The target, a DUF192 domain-containing protein from Halobacteria, presents a site where aromatic and aliphatic side chains lie among acidic ones. A nanobody binding here has to cover the greasy patches without stranding nearby carboxylates and backbone groups away from water. All structures and binding effects described here come from calculation, not experiment.

Target sequence: MLFVHDRPGTHAYVMRDMAFPLDIVFVASNGTVTRIHHAELPPAGTRDSDLTRYRGTGKYVLEVPYGYTNETGISVGDTVDIDGYDG

Starting nanobody: QVQLVESGGGLVQAGGSLRLSCAASGFSISTKLVHWYRQAPGKEREWVAAITSRNSLTHYADSVKGRFTISRDNAKNTVYLQMNSLKPEDTAVYYCNVIEPIGVFPYNSYWGQGTQVTVSA

Co-folded model of the target and the binder:
């Protein structure tokens, strides 16, 4: 899943109602990876106010399966091509 | 022809053990990220475990940590889920999910048909 924000900036993501864990990848306007989170599922019954906030700075946010960035070798500082997101 | 076949399920008493297999044909599992999922009757599918290909990094849901072990045997083109200290709450159909990157972000996702695990009190 690709999220495109109107402007670059600091954004926070939570694992609300997710069925599986994710790698959350923040990407700057120029395609540079700025932050990677390995986001686990919250415990059952976790209140919204207690959900972990996965923060980063960027224009694009990509959600891929947990471990995907390890599998592909994607790291903070790499340049990625957002045009390939239609997977 | 790409296929995934789970096996090794069955009926077991609480405290028992089972080893599930996810065997791949038509492609090599040795270069793929693999997840295990389970689905109990009337519930949504729940993630259980993951293993990466290159360095075999493993990750587990809190509900199974310390009891389940995911591993791979590339010579047999198979990923395993060793389940120890089974509880009635582990009763579910277990699915393997293979993730094949085809670019930086695009990936293929393959699912098996599942194997039933039933844990009696």
């Amino acid at each position: 899943m690709l999220f495109v924000h109107d402007r670059p900036g600091t954004h926070a993501y939570v694992m609300r109602d997710m069925a599986f864990p994710l790698d959350i990848v923040f990407v700057a306007s120029n395609g540079t990876v700025t932050r990677i989170h390995h986001a686990e599922l919250p415990p059952a019954g976790t209140r919204d106010s207690d959900l972990t906030r996965y923060r980063g700075t960027g224009k694009y946010v990509l959600e891929v399966p947990y471990g995907y960035t390890n599998e592909t070798g994607i790291s903070v500082g790499d340049t990625v091509d957002i045009d390939g997101y239609d997977g | 022809q790409v296929q995934l076949v789970e096996s090794g399920g069955g009926l077991v008493q609480a405290g028992g053990s089972l080893r599930l297999s996810c065997a791949a044909s038509g492609f090599s599992i040795s270069t793929k990220l693999v997840h295990w999922y389970r689905q109990a009757p009337g519930k949504e599918r729940e993630w259980v475990a993951a293993i990466t290909s290159r360095n075999s990094l493993t990750h587990y849901a809190d509900s199974v940590k310390g009891r389940f072990t995911i591993s791979r045997d590339n010579a047999k083109n198979t990923v395993y889920l060793q389940m120890n200290s089974l509880k009635p709450e582990d009763t579910a159909v277990y699915y393997c999910n293979v993730i094949e990157p085809i670019g930086v972000f695009p990936y293929n996702s393959y699912w098996g048909q599942g194997t039933q695990v039933t844990v009696s009190a």

Residues are numbered sequentially along each chain, not by an antibody scheme. Every substitution is in the nanobody, and the parent is the best design so far.

## Round 1: S53G, G103L

Ser53 in CDR2 hydrogen-bonds to target Glu71 through both backbone and side chain, while Gly103 in CDR3 only grazes target Tyr68. With both replaced, predicted binding is weaker. The variant finds no reliable placement on the target. Losing the serine hydroxyl may matter, but its effect cannot be separated from the leucine's.

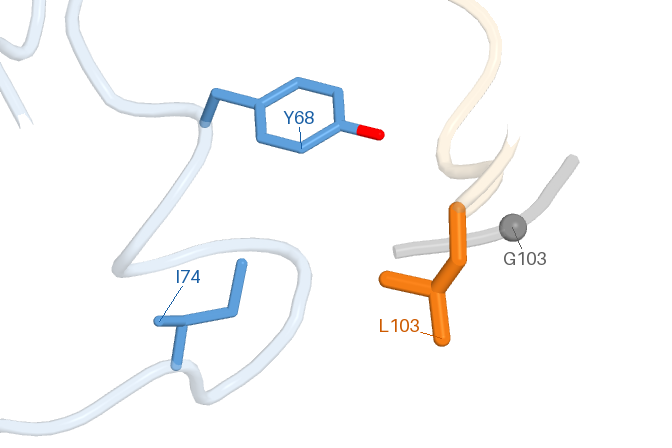
G103L overlaid on the parent's pose near target Tyr68 and Ile74, with the old side chain gray, the new one orange and target residues blue. Here and below, any dashes link polar atoms that lie close in one sampled model; only those that persist from model to model count as bonds in the text.

## Round 2: Y107L

Tyr107 in CDR3 rests against target Pro65 and Tyr68. The leucine variant is a poorer predicted binder, and its pose is uncertain. A flat ring probably suits these two cyclic side chains better than a branched aliphatic group does.

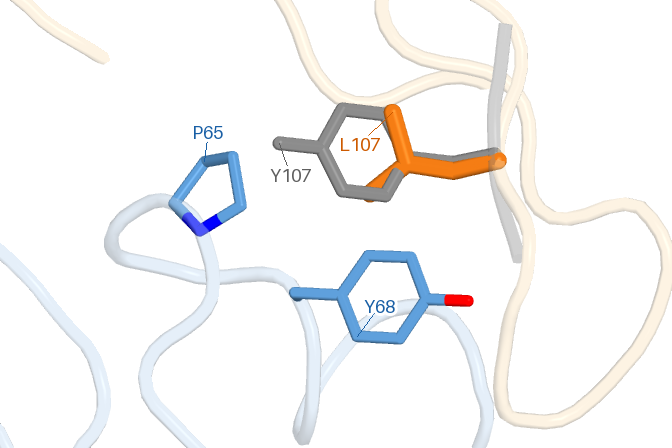
Y107L beside target Pro65 and Tyr68.

## Round 3: I99A, P101L, G103K

In CDR3, Ile99 touches target Pro65 and Tyr68, Pro101 touches target Tyr68 and Thr72, and Gly103 brushes the same tyrosine. The modelled interaction gets weaker, with no dependable pose. Alanine removes nonpolar surface and losing proline may loosen the loop, though no single substitution can be blamed.

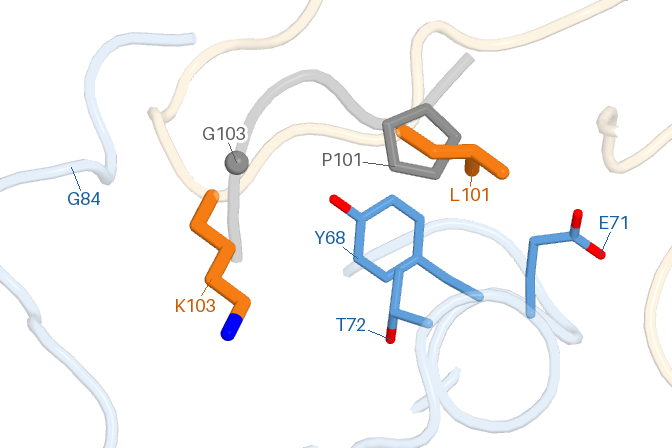
G103K and P101L overlaid on the parent's pose near target Tyr68, Glu71, Thr72 and Gly84.

## Round 4: H59K, P101L, Y107F

His59 in CDR2 lies against target Tyr66, while Pro101 and Tyr107 both meet target Tyr68. This combination is expected to be a weaker binder, and its position is again unresolved. Phenylalanine keeps the ring, but the accompanying changes hide whether the tyrosine hydroxyl matters.

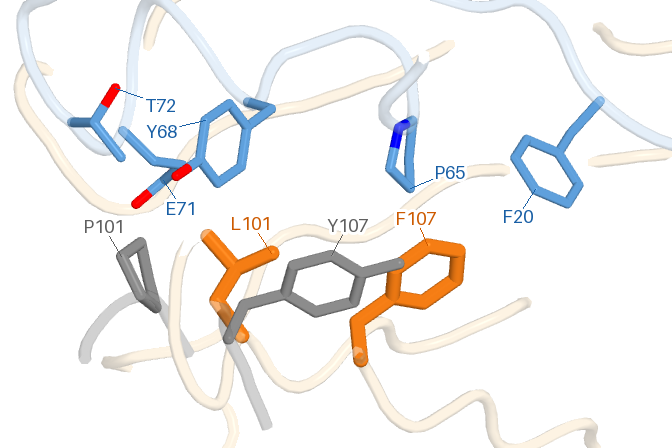
P101L and Y107F with target Phe20, Pro65, Tyr68, Glu71 and Thr72.

## Round 5: S56D, P106N

Ser56 in CDR2 has no lasting target contact, and Pro106 in CDR3 hydrogen-bonds through its backbone to target Tyr68. Predicted binding is stronger, and this variant becomes the parent.

Asn106 keeps that bond, adds hydrogen bonds to the target's Gly84 backbone and Asp86, and leans on its Tyr85. Elsewhere, nanobody Arg54 reaches target Glu71, and nanobody Phe105 loses its backbone bond to target Tyr68. Asp56 makes no steady contact, so the amide, able to donate bonds as proline cannot, is the likelier contributor, though it is not tested alone.

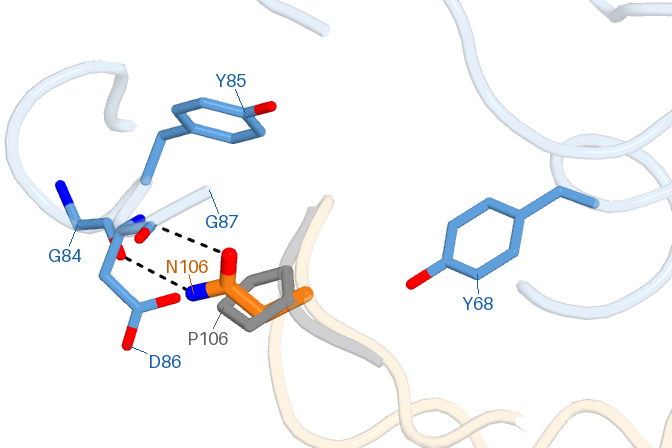
P106N among target Tyr68, Gly84, Tyr85, Asp86 and Gly87.

## Round 6: R54G, Y107V

Arg54 in CDR2 lies against target Glu71, and Tyr107 covers target Pro65 and Tyr68. The result is a far poorer predicted binder with no trustworthy pose. Both substitutions shorten contacting side chains, plausibly removing support from two loops at once.

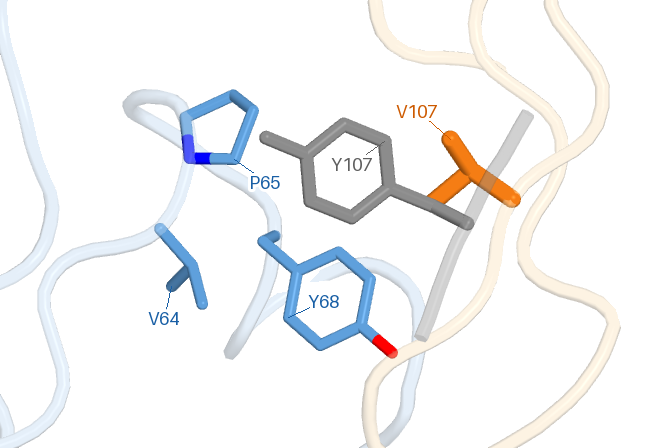
Y107V near target Val64, Pro65 and Tyr68.

## Round 7: G103Y

In this parent, Gly103 makes a backbone hydrogen bond to target Tyr68. With tyrosine here the modelled interaction gets stronger, and the substitution is carried forward. Tyr103 trades that bond for a hydrogen bond and close contact with target Asp81. The gain probably comes from one side chain offering both a broad surface and a polar partner.

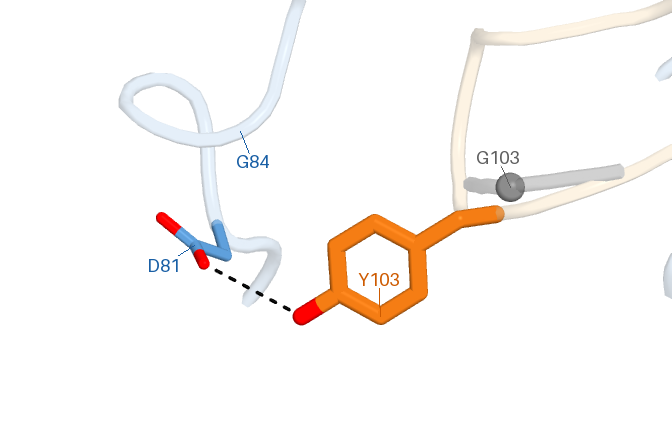
G103Y beside target Asp81 and Gly84.

## Round 8: R54S, V104T, Y107S

Arg54 touches target Glu71, and Tyr107 touches target Pro65 and Tyr68. Between them in sequence, CDR3's Val104 contacts target Val80 and bonds through its backbone to target Tyr68. Predicted binding is weaker.

Both serines only skim the target, and Thr104 shifts to target Asp81, Gly84 and Tyr85. Nanobody Phe105 gains contact with target Tyr68, but nanobody Leu33 and Ile99 lose theirs. Together, the small polar residues seem to leave the nonpolar patch less well covered.

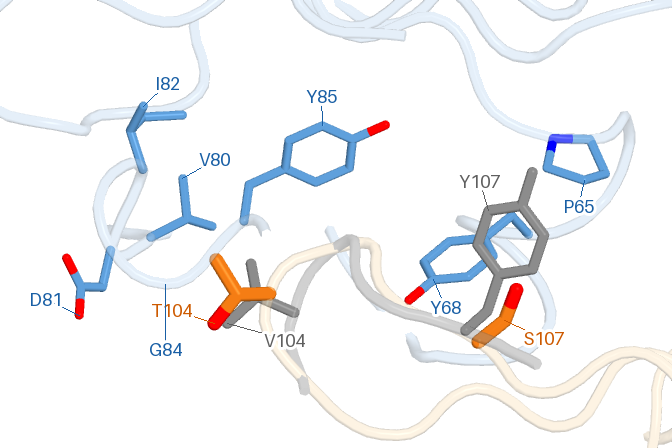
V104T and Y107S with target Pro65, Tyr68, Val80, Asp81 and Tyr85.

## Round 9: Y103R, V104I

Tyr103 engages target Asp81, and Val104 meets target Tyr68 and Val80. The pair yields a poorer predicted binder. Yet Arg103 forms a salt bridge with target Asp81, and Ile104 adds contact with target Ile74. Framework Tyr37 does lose target Phe20, but the contacts do not clearly explain the decline.

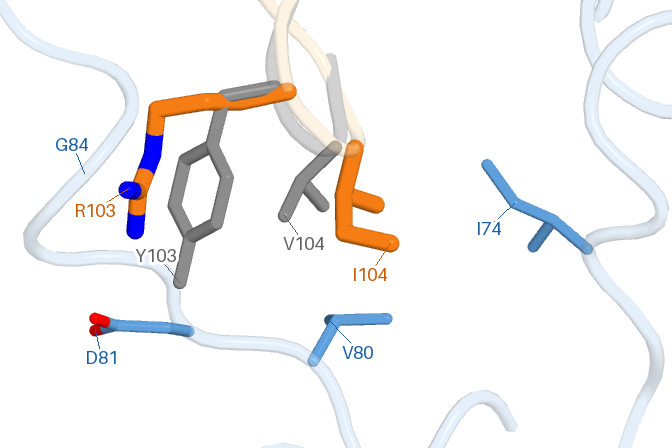
V104I and Y103R near target Ile74, Val80, Asp81 and Gly84.

## Round 10: N55E, L57I, V104M

In CDR2, Asn55 has no steady partner and Leu57 touches target Asn70. In CDR3, Val104 meets target Tyr68 and Val80. This variant is expected to be a much stronger binder and becomes the parent.

Glu55 remains unengaged, Ile57 keeps leucine's contact, and Met104 retains valine's while also reaching target Asp81. Nanobody Arg54 gains a hydrogen bond to the target's Asn70 backbone, His59 reaches target Pro21, and Asn106 settles against target Asp86. Flexible methionine may fit better than a branched residue, but the credit belongs to the set.

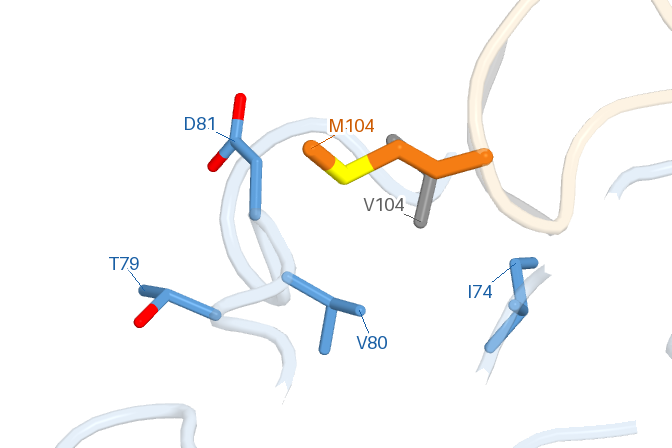
V104M beside target Ile74, Thr79, Val80 and Asp81.

## Round 11: L33K

Leu33 in CDR1 nestles against target Gly67, Tyr68 and Glu71. Lysine makes predicted binding far weaker and leaves the pose undetermined. Despite the nearby glutamate, this spot seems to need a fitted nonpolar group more than a positive charge.

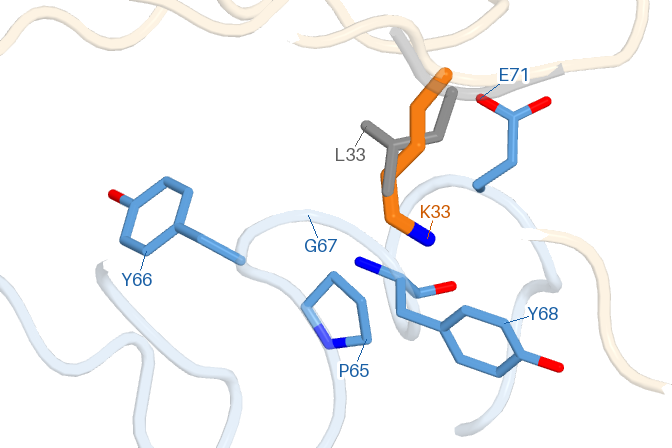
L33K overlaid on the parent's pose near target Pro65, Tyr66, Gly67, Tyr68 and Glu71.

## Round 12: I102S, Y107I

CDR3's Ile102 has only glancing contact with target Tyr68, whereas Tyr107 lies against both that residue and target Pro65. The modelled interaction gets much weaker.

Ser102 makes a backbone bond to target Tyr68. Ile107 touches target Val64, Tyr68 and Gly87 but misses Pro65, and nanobody Leu33, His35 and Arg54 each lose a contact. Removing the ring may unsettle the wider interface, though the serine could contribute.

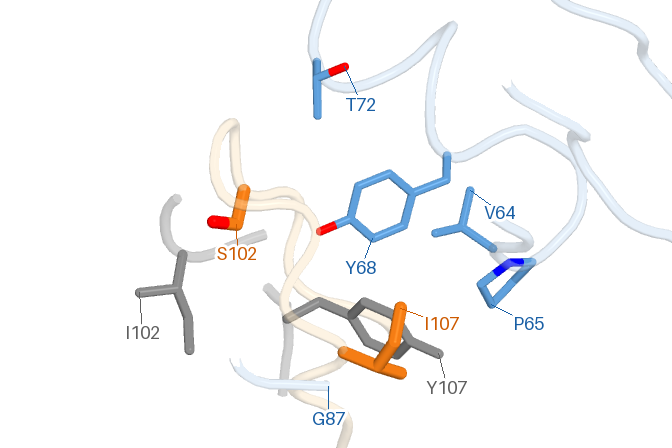
Y107I and I102S with target Val64, Pro65, Tyr68, Thr72 and Gly87.

## Round 13: L33V

Leu33 spans target Gly67, Tyr68 and Glu71. Valine, one carbon smaller, gives a far poorer predicted binder.

Val33 touches target Tyr66, Gly67 and Glu71 but not Tyr68. Nanobody Lys32 gains a salt bridge to target Glu71, while nanobody Ser53 loses its hydrogen bonds there and His35 leaves target Pro65. Being nonpolar is apparently not enough: leucine's shape probably keeps its neighbors aligned.

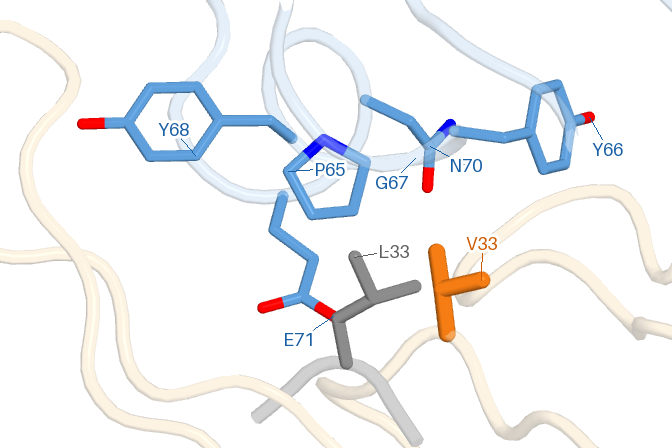
L33V among target Pro65, Tyr66, Gly67, Tyr68, Asn70 and Glu71.

## Round 14: I57P, Y103N

Ile57 contacts target Asn70, and Tyr103 holds target Asp81. Predicted binding is much weaker after this pair.

Pro57 has no steady contact, and Asn103 makes only a backbone bond to target Tyr68, while nanobody Met104 loses its own. Nanobody His59 also leaves target Pro21 and Glu40. Proline may distort CDR2, and asparagine may be too short to replace tyrosine.

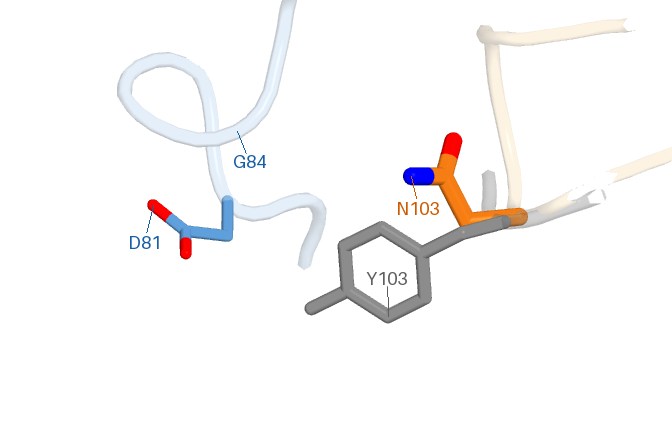
Y103N near target Asp81 and Gly84.

## Round 15: Y107W

Tyr107 sits against target Pro65 and Tyr68. The tryptophan variant is expected to be a weaker binder. Trp107 keeps both contacts and adds target Val64, but nanobody Arg54 loses its bond to the target's Asn70 backbone. The larger ring may nudge the nanobody out of position, suggesting that size matters alongside aromaticity.

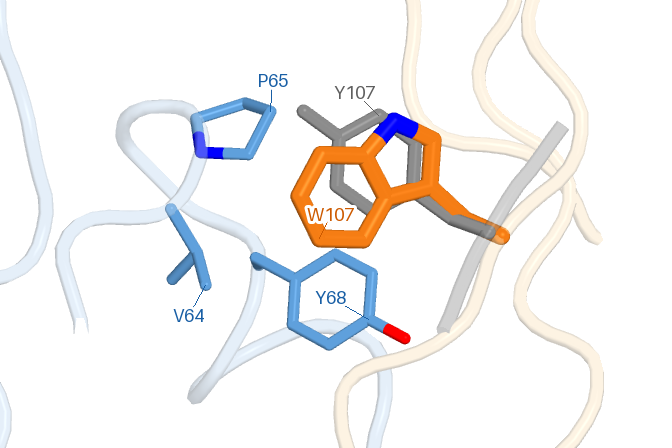
Y107W beside target Val64, Pro65 and Tyr68.

## Round 16: P101S

Pro101 touches target Tyr68 and Thr72. With serine, the modelled interaction gets weaker. Ser101 still contacts target Tyr68 and hydrogen-bonds to it, but loses Thr72, and nanobody Arg54 again loses its bond to target Asn70. Since both leucine-containing variants also fall short, proline's compact, rigid ring probably helps shape CDR3.

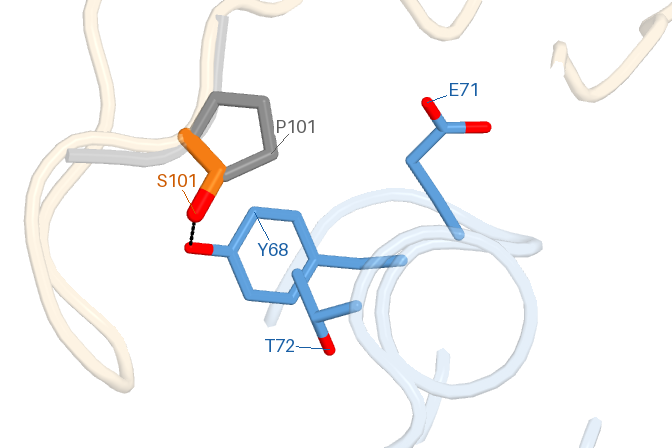
P101S near target Tyr68, Glu71 and Thr72.

## The final design

The best design comes from round 10 and carries N55E, S56D, L57I, G103Y, V104M and P106N. Its predicted binding is far stronger than the starting nanobody's, and its interface is modelled with confidence.

Final nanobody: QVQLVESGGGLVQAGGSLRLSCAASGFSISTKLVHWYRQAPGKEREWVAAITSREDITHYADSVKGRFTISRDNAKNTVYLQMNSLKPEDTAVYYCNVIEPIYMFNYNSYWGQGTQVTVSA

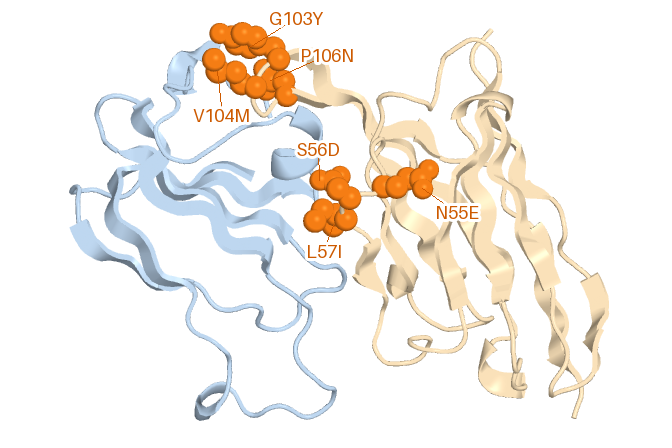
The whole final complex, with the target pale blue, the nanobody pale orange and side chains that differ from the start as orange spheres.

## What this target wants

The predictions favor closely fitted cover over the target's Pro65 to Tyr68 stretch, supplied by nanobody Leu33, His35, Ile99, Pro101 and Tyr107. Single substitutions support leucine at 33, proline at 101 and tyrosine at 107. Nanobody Phe105 meets a hydrophobic patch including target Val25, Leu62 and Val64, and framework Tyr37 and Trp47 cover target Phe20, although none of these three nanobody positions is varied.

Around that core, the models favor neutral hydrogen-bonding side chains facing the acids: nanobody Ser53 at target Glu71, Tyr103 at Asp81 and Asn106 at Asp86. Nanobody Met104, Ile57 and Arg54 add contacts, with support only from combined substitutions.

The predictions argue against shrinking or enlarging nanobody Tyr107, shortening or charging Leu33, and replacing Pro101. They also caution against adding positive charge simply because a carboxylate is near, since a new salt bridge can accompany weaker predicted binding.